Shaping a minibinder against ribosomal silencing factor RsfS

Our target is the ribosomal silencing factor RsfS from Clostridia, a member of a protein family that keeps the bacterial ribosome's subunits from joining.

Here is the target sequence: MTLDPGVLAETAVRAARSKKAYDIVVLNISTSSIMADNFLICTGRSTIHVKSIAEGIIEEIEKEAGLVPRLEGWRQAKWILMDYGSLIVHVFLEEDRKFYNLERLWGDAGKLGLARNE

And here is our starting design, a helical minibinder of 94 residues: MKELLENAEKKLEEILRLAPGAQMAVAAWAVLRQLRKFSKEFNELYKEAYKIVKKQVENILTAEIPEENEEVEKEAEEIIEEALKIIEELKKSL

Predicted complex (target, then binder):
């Protein structure tokens, strides 16, 4: 890992913002004080937009850190999952984000102030 | 190690109690990915949880097919219960 996990999450947030993703949140999902694991969750307005957001994140992280993700959900693009190890990125359509509600279990504990786009 | 196991146990118990349905598999997967290097059993459970997550991500209609949602939830529940058994056994050896 050439980047600090917090810097990796910040890189992904910056890329998501540049692609106009909305409701961007970063959740701390770590189970120990010696591990830094995060979800980044954000939303696109259409499947085309979800793909564009995901492409932007992939490009920027590869540029900055040399990392490529394990990628799932690309074809349907209602939920794209990008696994970078210490960071897992979820790009959703709004309806799918509400249904899966990943924030329920880590919501307040994971807020880092980076991703509120407000 | 002991901190990790205790925190993982608490989170997995919370998942069982609070997360019926779709998020259970993803939440279990997230915890198990942090445990996988500590035993072959955790690594196998991690792989099982990931298969469920991959199915959910690829199958957008799972929420609209109740039988598939119930099956996914039951599978995730079994994975979590097995993980809790492994944690308890490891804690006895510490």
């Amino acid at each position: 890992m050439t980047l600090d996990p917090g810097v990796l999450a910040e890189t992904a947030v910056r890329a998501a913002r540049s692609k106009k993703a909305y409701d961007i949140v970063v959740l701390n999902i770590s189970t120990s004080s010696i591990m830094a694991d995060n979800f980044l969750i954000c939303t696109g307005r259409s499947t085309i937009h979800v793909k564009s957001i995901a492409e932007g994140i992939i490009e920027e992280i590869e540029k900055e850190a040399g990392l490529v993700p394990r990628l799932e959900g690309w074809r349907q693009a209602k939920w794209i999952l990008m696994d970078y190890g210490s960071l897992i990125v979820h790009v959703f359509l709004e309806e799918d984000r509400k249904f899966y509600n990943l924030e329920r279990l880590w919501g307040d504990a994971g807020k880092l102030g980076l991703a509120r786009n407000e | 190690m002991k901190e990790l196991l205790e925190n993982a146990e608490k989170k997995l118990e919370e998942i069982l109690r609070l997360a019926p349905g779709a998020q259970m598999a993803v939440a279990a997967w997230a915890v198990l990915r942090q445990l996988r290097k500590f035993s072959k059993e955790f690594n196998e459970l991690y792989k099982e949880a990931y298969k469920i997550v991959k199915k959910q991500v690829e199958n957008i209609l799972t929420a609209e097919i109740p039988e598939e949602n119930e099956e996914v939830e039951k599978e995730a529940e079994e994975i979590i219960e097995e993980a809790l058994k492994i944690i308890e056994e490891l804690k006895k050896s510490l």

The site on the target spans strands bearing Phe39, Trp79, Leu81 and Ile88, a helical stretch including Phe99, Tyr100, Leu105 and Trp106, and a polar loop around Thr31. Every structure and binding outcome you will meet is computed rather than measured. We compare each mutant with the best design so far, which I'll call the baseline, and substitutions are always in the binder.

We begin with Leu18Met, where predicted recognition of the target is far poorer than in the baseline. Leu18, in the binder's first helix, only grazes the target's Arg104 and Leu105, yet with methionine the complex cannot be modelled reliably. Such light contacts don't explain so large a loss. We keep leucine.

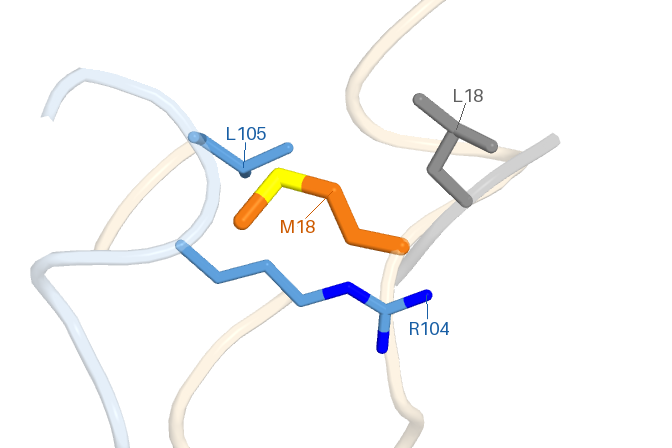
Leu18Met laid onto the earlier pose by target Arg104 and Leu105, with the old side chain gray, the new one orange and target residues blue. Only one of the repeated predictions is pictured each time, with dashes for its possible hydrogen bonds; a bond that most other predictions lack is treated as absent in the text.

Adding Leu4Thr should make binding no different. Near the start of the first helix, leucine rests against the target's Thr31 and Ser32, while the smaller threonine hardly reaches them. Elsewhere, binder Ile60 picks up target Tyr100 and binder Gln34 loses target Met35. The leucine's bulk seems dispensable, but with no gain, the baseline stands.

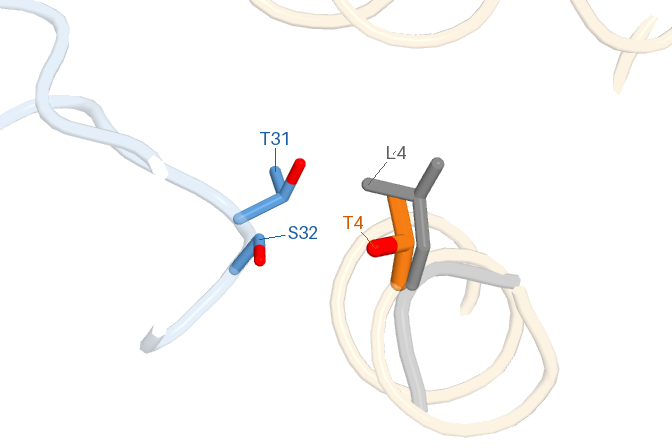
Leu4Thr beside target Thr31 and Ser32.

The Gln56Leu mutant is predicted to bind about as strongly as the baseline. Glutamine, in the third helix, lies against the target's Tyr100. With leucine the binder docks differently, and this residue just brushes the target's Arg70. That tie between different poses tells us little about the local chemistry, and we stay with glutamine.

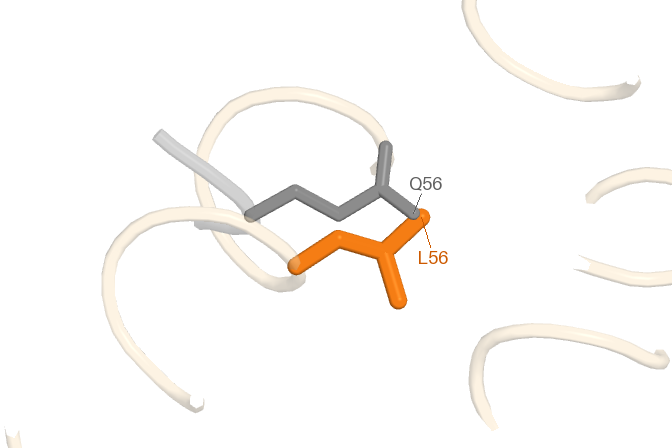
Gln56Leu, with the old binder laid onto the new pose and no target residue close enough to draw.

Ala30Asn is a strongly affinity-reducing change in the model. This second-helix alanine nestles against the target's Phe39 and Trp106, and with asparagine no dependable docking emerges. My inference is that a larger, polar amide fits badly where a methyl group meets aromatic rings. Alanine stays.

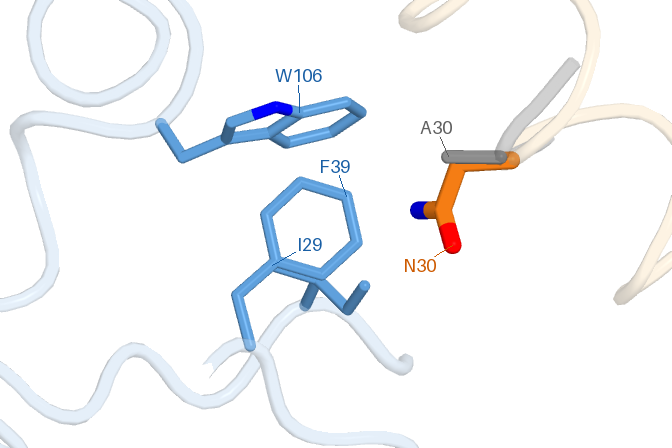
Ala30Asn among target Ile29, Phe39 and Trp106.

The thing to know about Glu58His is that it weakens the predicted interaction. The third-helix glutamate sits near the target's Glu72, so you might expect removing its charge to help. But the pose shifts, and histidine only skims the target's Met35. Binder Leu4 loses target Ser32, and binder Asn7 loses its hold on target Thr31. Those distant losses may account for the drop, and we drop the histidine too.

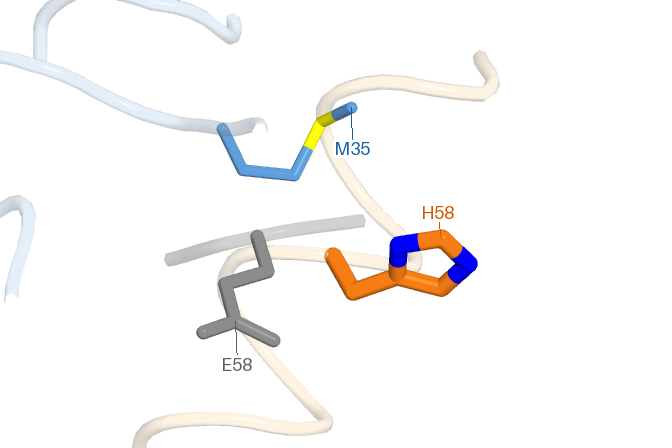
Glu58His near target Met35, with the old binder laid onto the new pose.

For Trp29Ile, the model expects binding to fall. Tryptophan reaches from the second helix to the target's Leu81 and Ile88, whereas isoleucine leaves the binder's placement uncertain. Both are hydrophobic, so the breadth of the indole ring is probably what matters. We retain it.

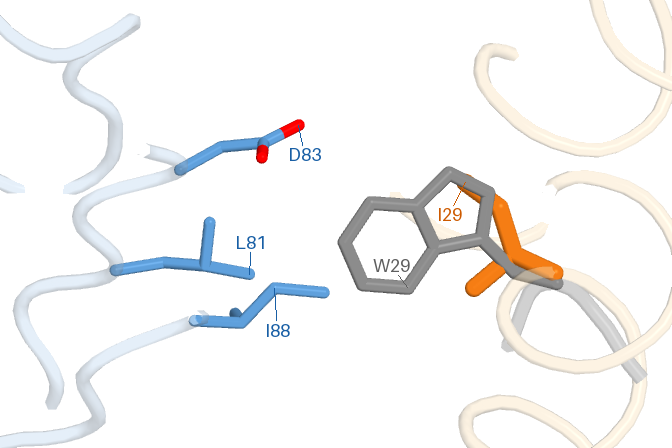
Trp29Ile laid onto the earlier pose, by target Leu81, Asp83 and Ile88.

In the Tyr50Asn mutant, predicted recognition is about equal to the baseline's. The third-helix tyrosine leans on the target's Arg70 and Glu72 and hydrogen-bonds to the glutamate. Asparagine instead hydrogen-bonds to the arginine, while binder Gln56 loses target Tyr100. One polar contact may substitute for another here. The baseline is unchanged.

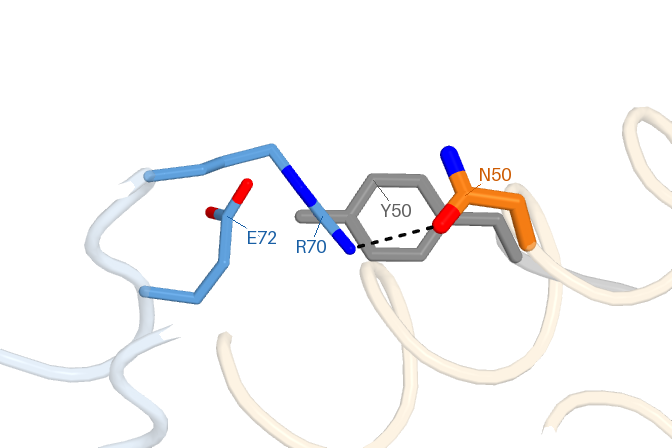
Tyr50Asn beside target Arg70 and Glu72.

Adding Leu18Trp and Arg33Ser together should make binding weaker. Arg33, in the binder's second helix, forms salt bridges with the target's Asp37 and Asp83, hydrogen-bonds to its Gly85 backbone and lies along its Ile88. The mutant docks differently. Serine just grazes target Leu105, and tryptophan meets target Arg75 and Gln76, where leucine had brushed Arg104 and Leu105. Losing the salt bridges is a plausible cost, but we cannot separate the substitutions, and we take neither.

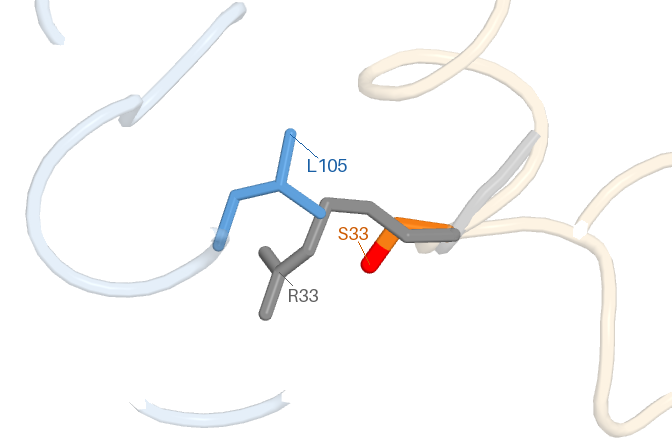
Arg33Ser near target Leu105, with the old binder laid onto the new pose.

The Asn7Arg mutant is predicted to bind far less strongly than the baseline. This first-helix asparagine sits against the target's Thr31 and hydrogen-bonds to its backbone. With arginine, the model finds no convincing complex. A short amide suits a nearby backbone partner, and the long, charged side chain presumably overshoots. We keep asparagine.

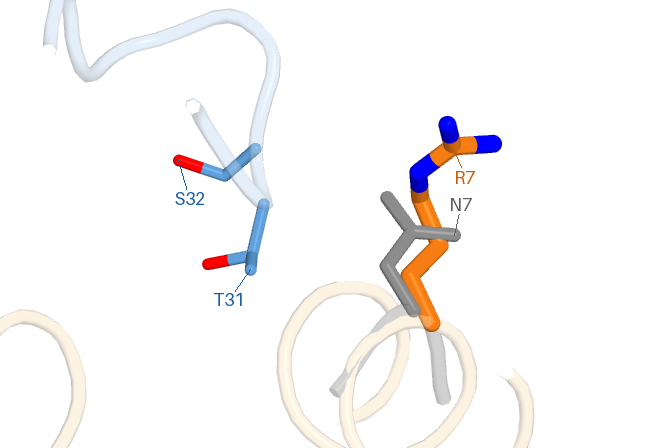
Asn7Arg laid onto the earlier pose, by target Thr31 and Ser32.

Ala8Ser with Ala63Pro is an affinity-enhancing change in the model. In the first helix, Ala8 scarcely meets the target's Thr31, and serine's hydroxyl adds a hydrogen bond to it. In the loop after the third helix, Ala63 rests on target Phe99, while proline makes no lasting contact in this model. Binder Glu3 also settles against target Ser33, and binder Gln23 hydrogen-bonds to the backbone of target Tyr100 and Asn101. Neither substitution is tested alone, so the pair shares the credit and enters the baseline.

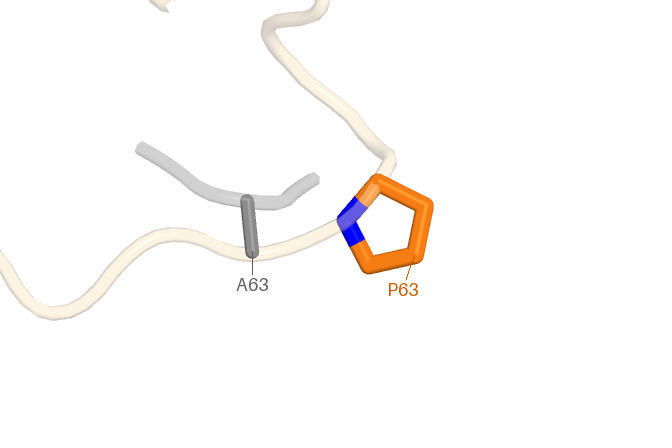
Ala63Pro, with the old binder laid onto the new pose and no target residue close enough to draw.

The thing to know about Glu58Ser is that it leaves the predicted interaction essentially alone. In this baseline, the glutamate is still near target Glu72 and makes a backbone hydrogen bond to target Gln76. Serine only brushes those residues and target Gly73. Since neither serine nor histidine helps, the charge repulsion is probably not a major handicap. Glutamate stays.

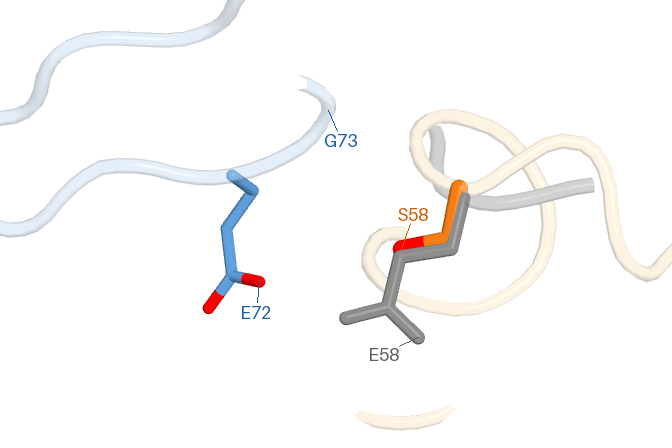
Glu58Ser beside target Glu72 and Gly73.

For Ile60Pro, the model expects binding to rise. This loop isoleucine contacts the target's Lys78 and Trp79, and here proline keeps only the lysine. Around it, however, hydrogen bonds appear from binder Gln56 and the Leu61 backbone to target Tyr100, and from binder Asn59 to target Gln76. Farther off, binder Glu3, Arg33 and Gln34 lose some packing. Proline restricts the backbone, so it may hold the loop where its neighbours can bond. We carry it forward.

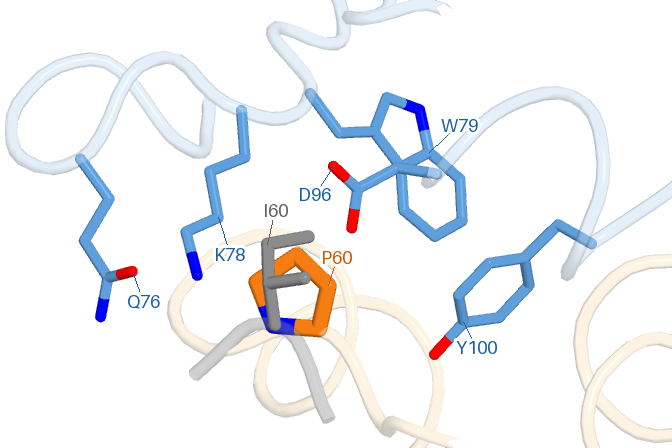
Ile60Pro among target Gln76, Lys78, Trp79, Asp96 and Tyr100.

In the Glu14Gln mutant, predicted recognition matches the baseline's. The first-helix glutamate has no consistent target partner. Glutamine lightly touches target Leu105, and binder Glu3 regains target Ser32. The charge seems unimportant at this fringe of the interface, and we leave it as it was.

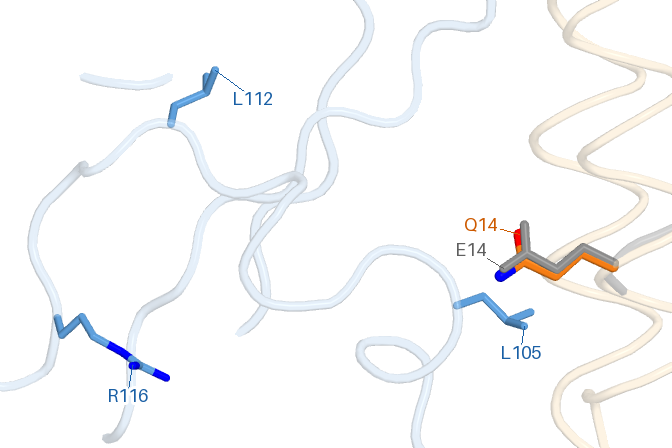
Glu14Gln near target Leu105, Leu112 and Arg116.

Adding Ala22Pro should make binding tighter. In the loop leading into the second helix, both alanine and proline lie against the target's Phe99 and Tyr100. Binder Ile15 gains contact with target Leu105, although binder Gln23 loses its bond to the Tyr100 backbone and binder Leu61 loses Phe99. Proline's compact ring stacks well on aromatic faces and stiffens a loop, and either could explain the gain. It joins the baseline.

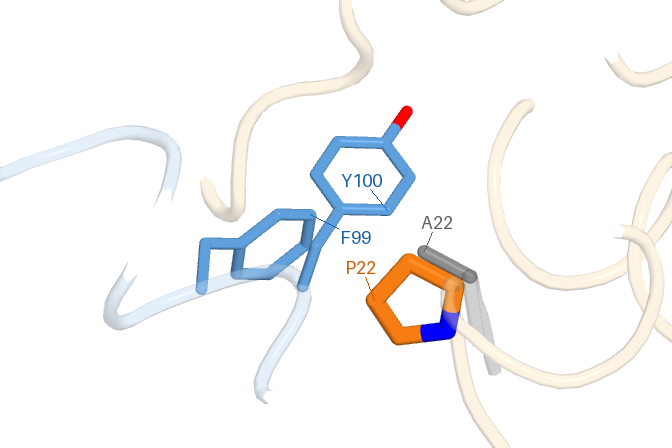
Ala22Pro beside target Phe99 and Tyr100.

At the same position, the Pro22Leu mutant is predicted to bind far less strongly than the baseline. Where proline meets both target rings, leucine only skims Tyr100. Binder Ile15 loses target Leu105, and binder Gln56 loses its hydrogen bond to Tyr100. Taking alanine, proline and leucine together, I infer that this spot needs a compact residue, and that extra hydrophobic bulk disturbs the fit. Proline remains.

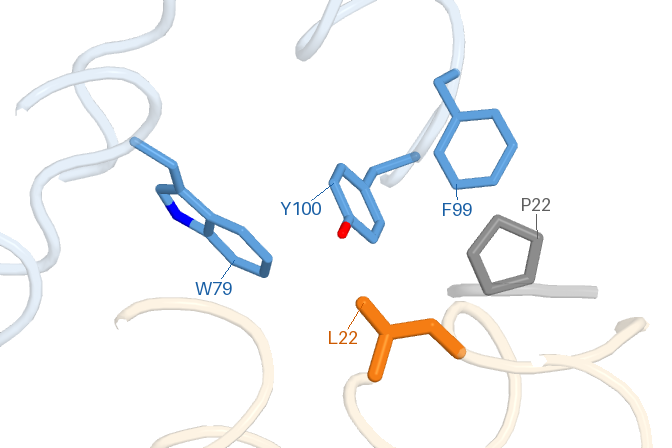
Pro22Leu near target Trp79, Phe99 and Tyr100.

Gln56Asp with Glu82Lys is an affinity-neutral change in the model. Aspartate keeps glutamine's contact with the target's Tyr100 but gives up the hydrogen bond. Position 82, in the binder's fourth helix, makes no regular target contact with either charge. The substitutions could be harmless or could offset each other, and we adopt neither.

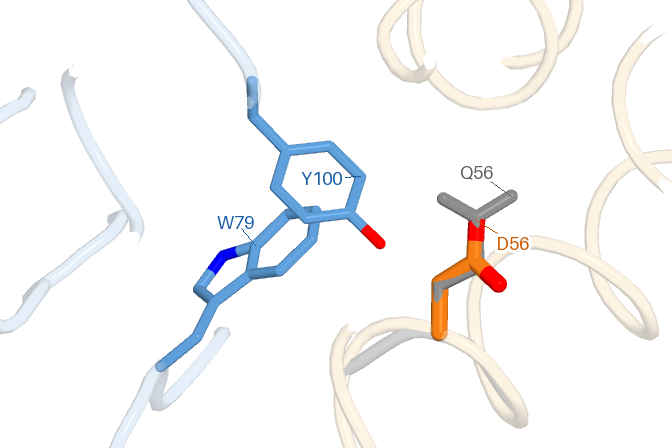
Gln56Asp, from the double mutant, near target Trp79 and Tyr100.

The thing to know about Gln56Asp alone is that it leaves the predicted interaction about where it was. Again the side chain rests against target Tyr100 without the hydrogen bond. So that bond appears dispensable, and Glu82Lys was probably contributing little. We keep glutamine.

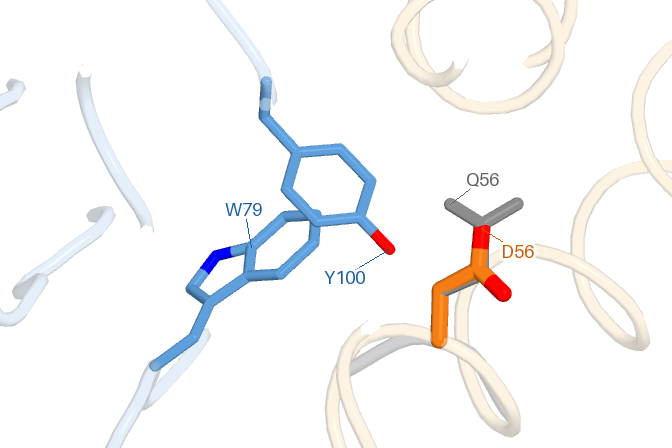
Gln56Asp, as a single substitution, near target Trp79 and Tyr100.

For Pro20Lys, the model expects binding to hold. In the loop between the first two helices, neither proline nor lysine engages the target consistently. Evidently not every loop proline matters, and the baseline stands.

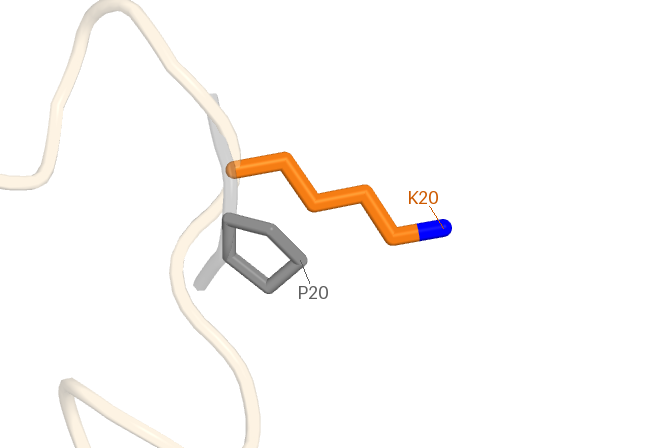
Pro20Lys, with no target residue close enough to draw.

Our best design therefore carries Ala8Ser, Ala22Pro, Ile60Pro and Ala63Pro. It is predicted to bind far better than the starting design, with a confidently modelled interface in which binder Pro60 now also reaches target Trp79 and binder Pro63 meets target Phe99.

Here is its sequence: MKELLENSEKKLEEILRLAPGPQMAVAAWAVLRQLRKFSKEFNELYKEAYKIVKKQVENPLTPEIPEENEEVEKEAEEIIEEALKIIEELKKSL

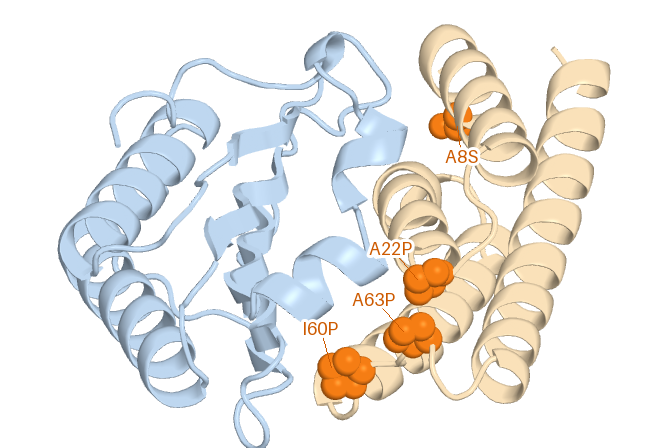
The whole final complex, with the target pale blue, the binder pale orange and the side chains that differ from the start as orange spheres.

So what does this target want from a binder? The predictions favor a hydrophobic centre, with a broad aromatic at binder position 29 over target Leu81 and Ile88, and a tiny nonpolar residue at 30 against target Phe39. Binder Val26 and Val57 complete that surface around target Trp79, though neither is varied here. At the target's Thr31 loop, the predictions favor short polar side chains, with asparagine at binder position 7 and possibly serine at 8. Binder Gln34 also bonds to that loop, and Arg33 pairs with target Asp83, but their individual worth is untested.

In the binder's loops, the predictions favor proline at 22, against target Phe99 and Tyr100, and at 60, beside target Lys78. Binder positions 4, 14, 20, 50, 56 and 82 tolerate the changes tried, while 58 accepts serine but not histidine. What the predictions warn against is a long charged residue at 7, a bulkier one at 22, a larger polar one at 30, shrinking Trp29, and assuming that a lightly engaged residue such as Leu18 is free to change.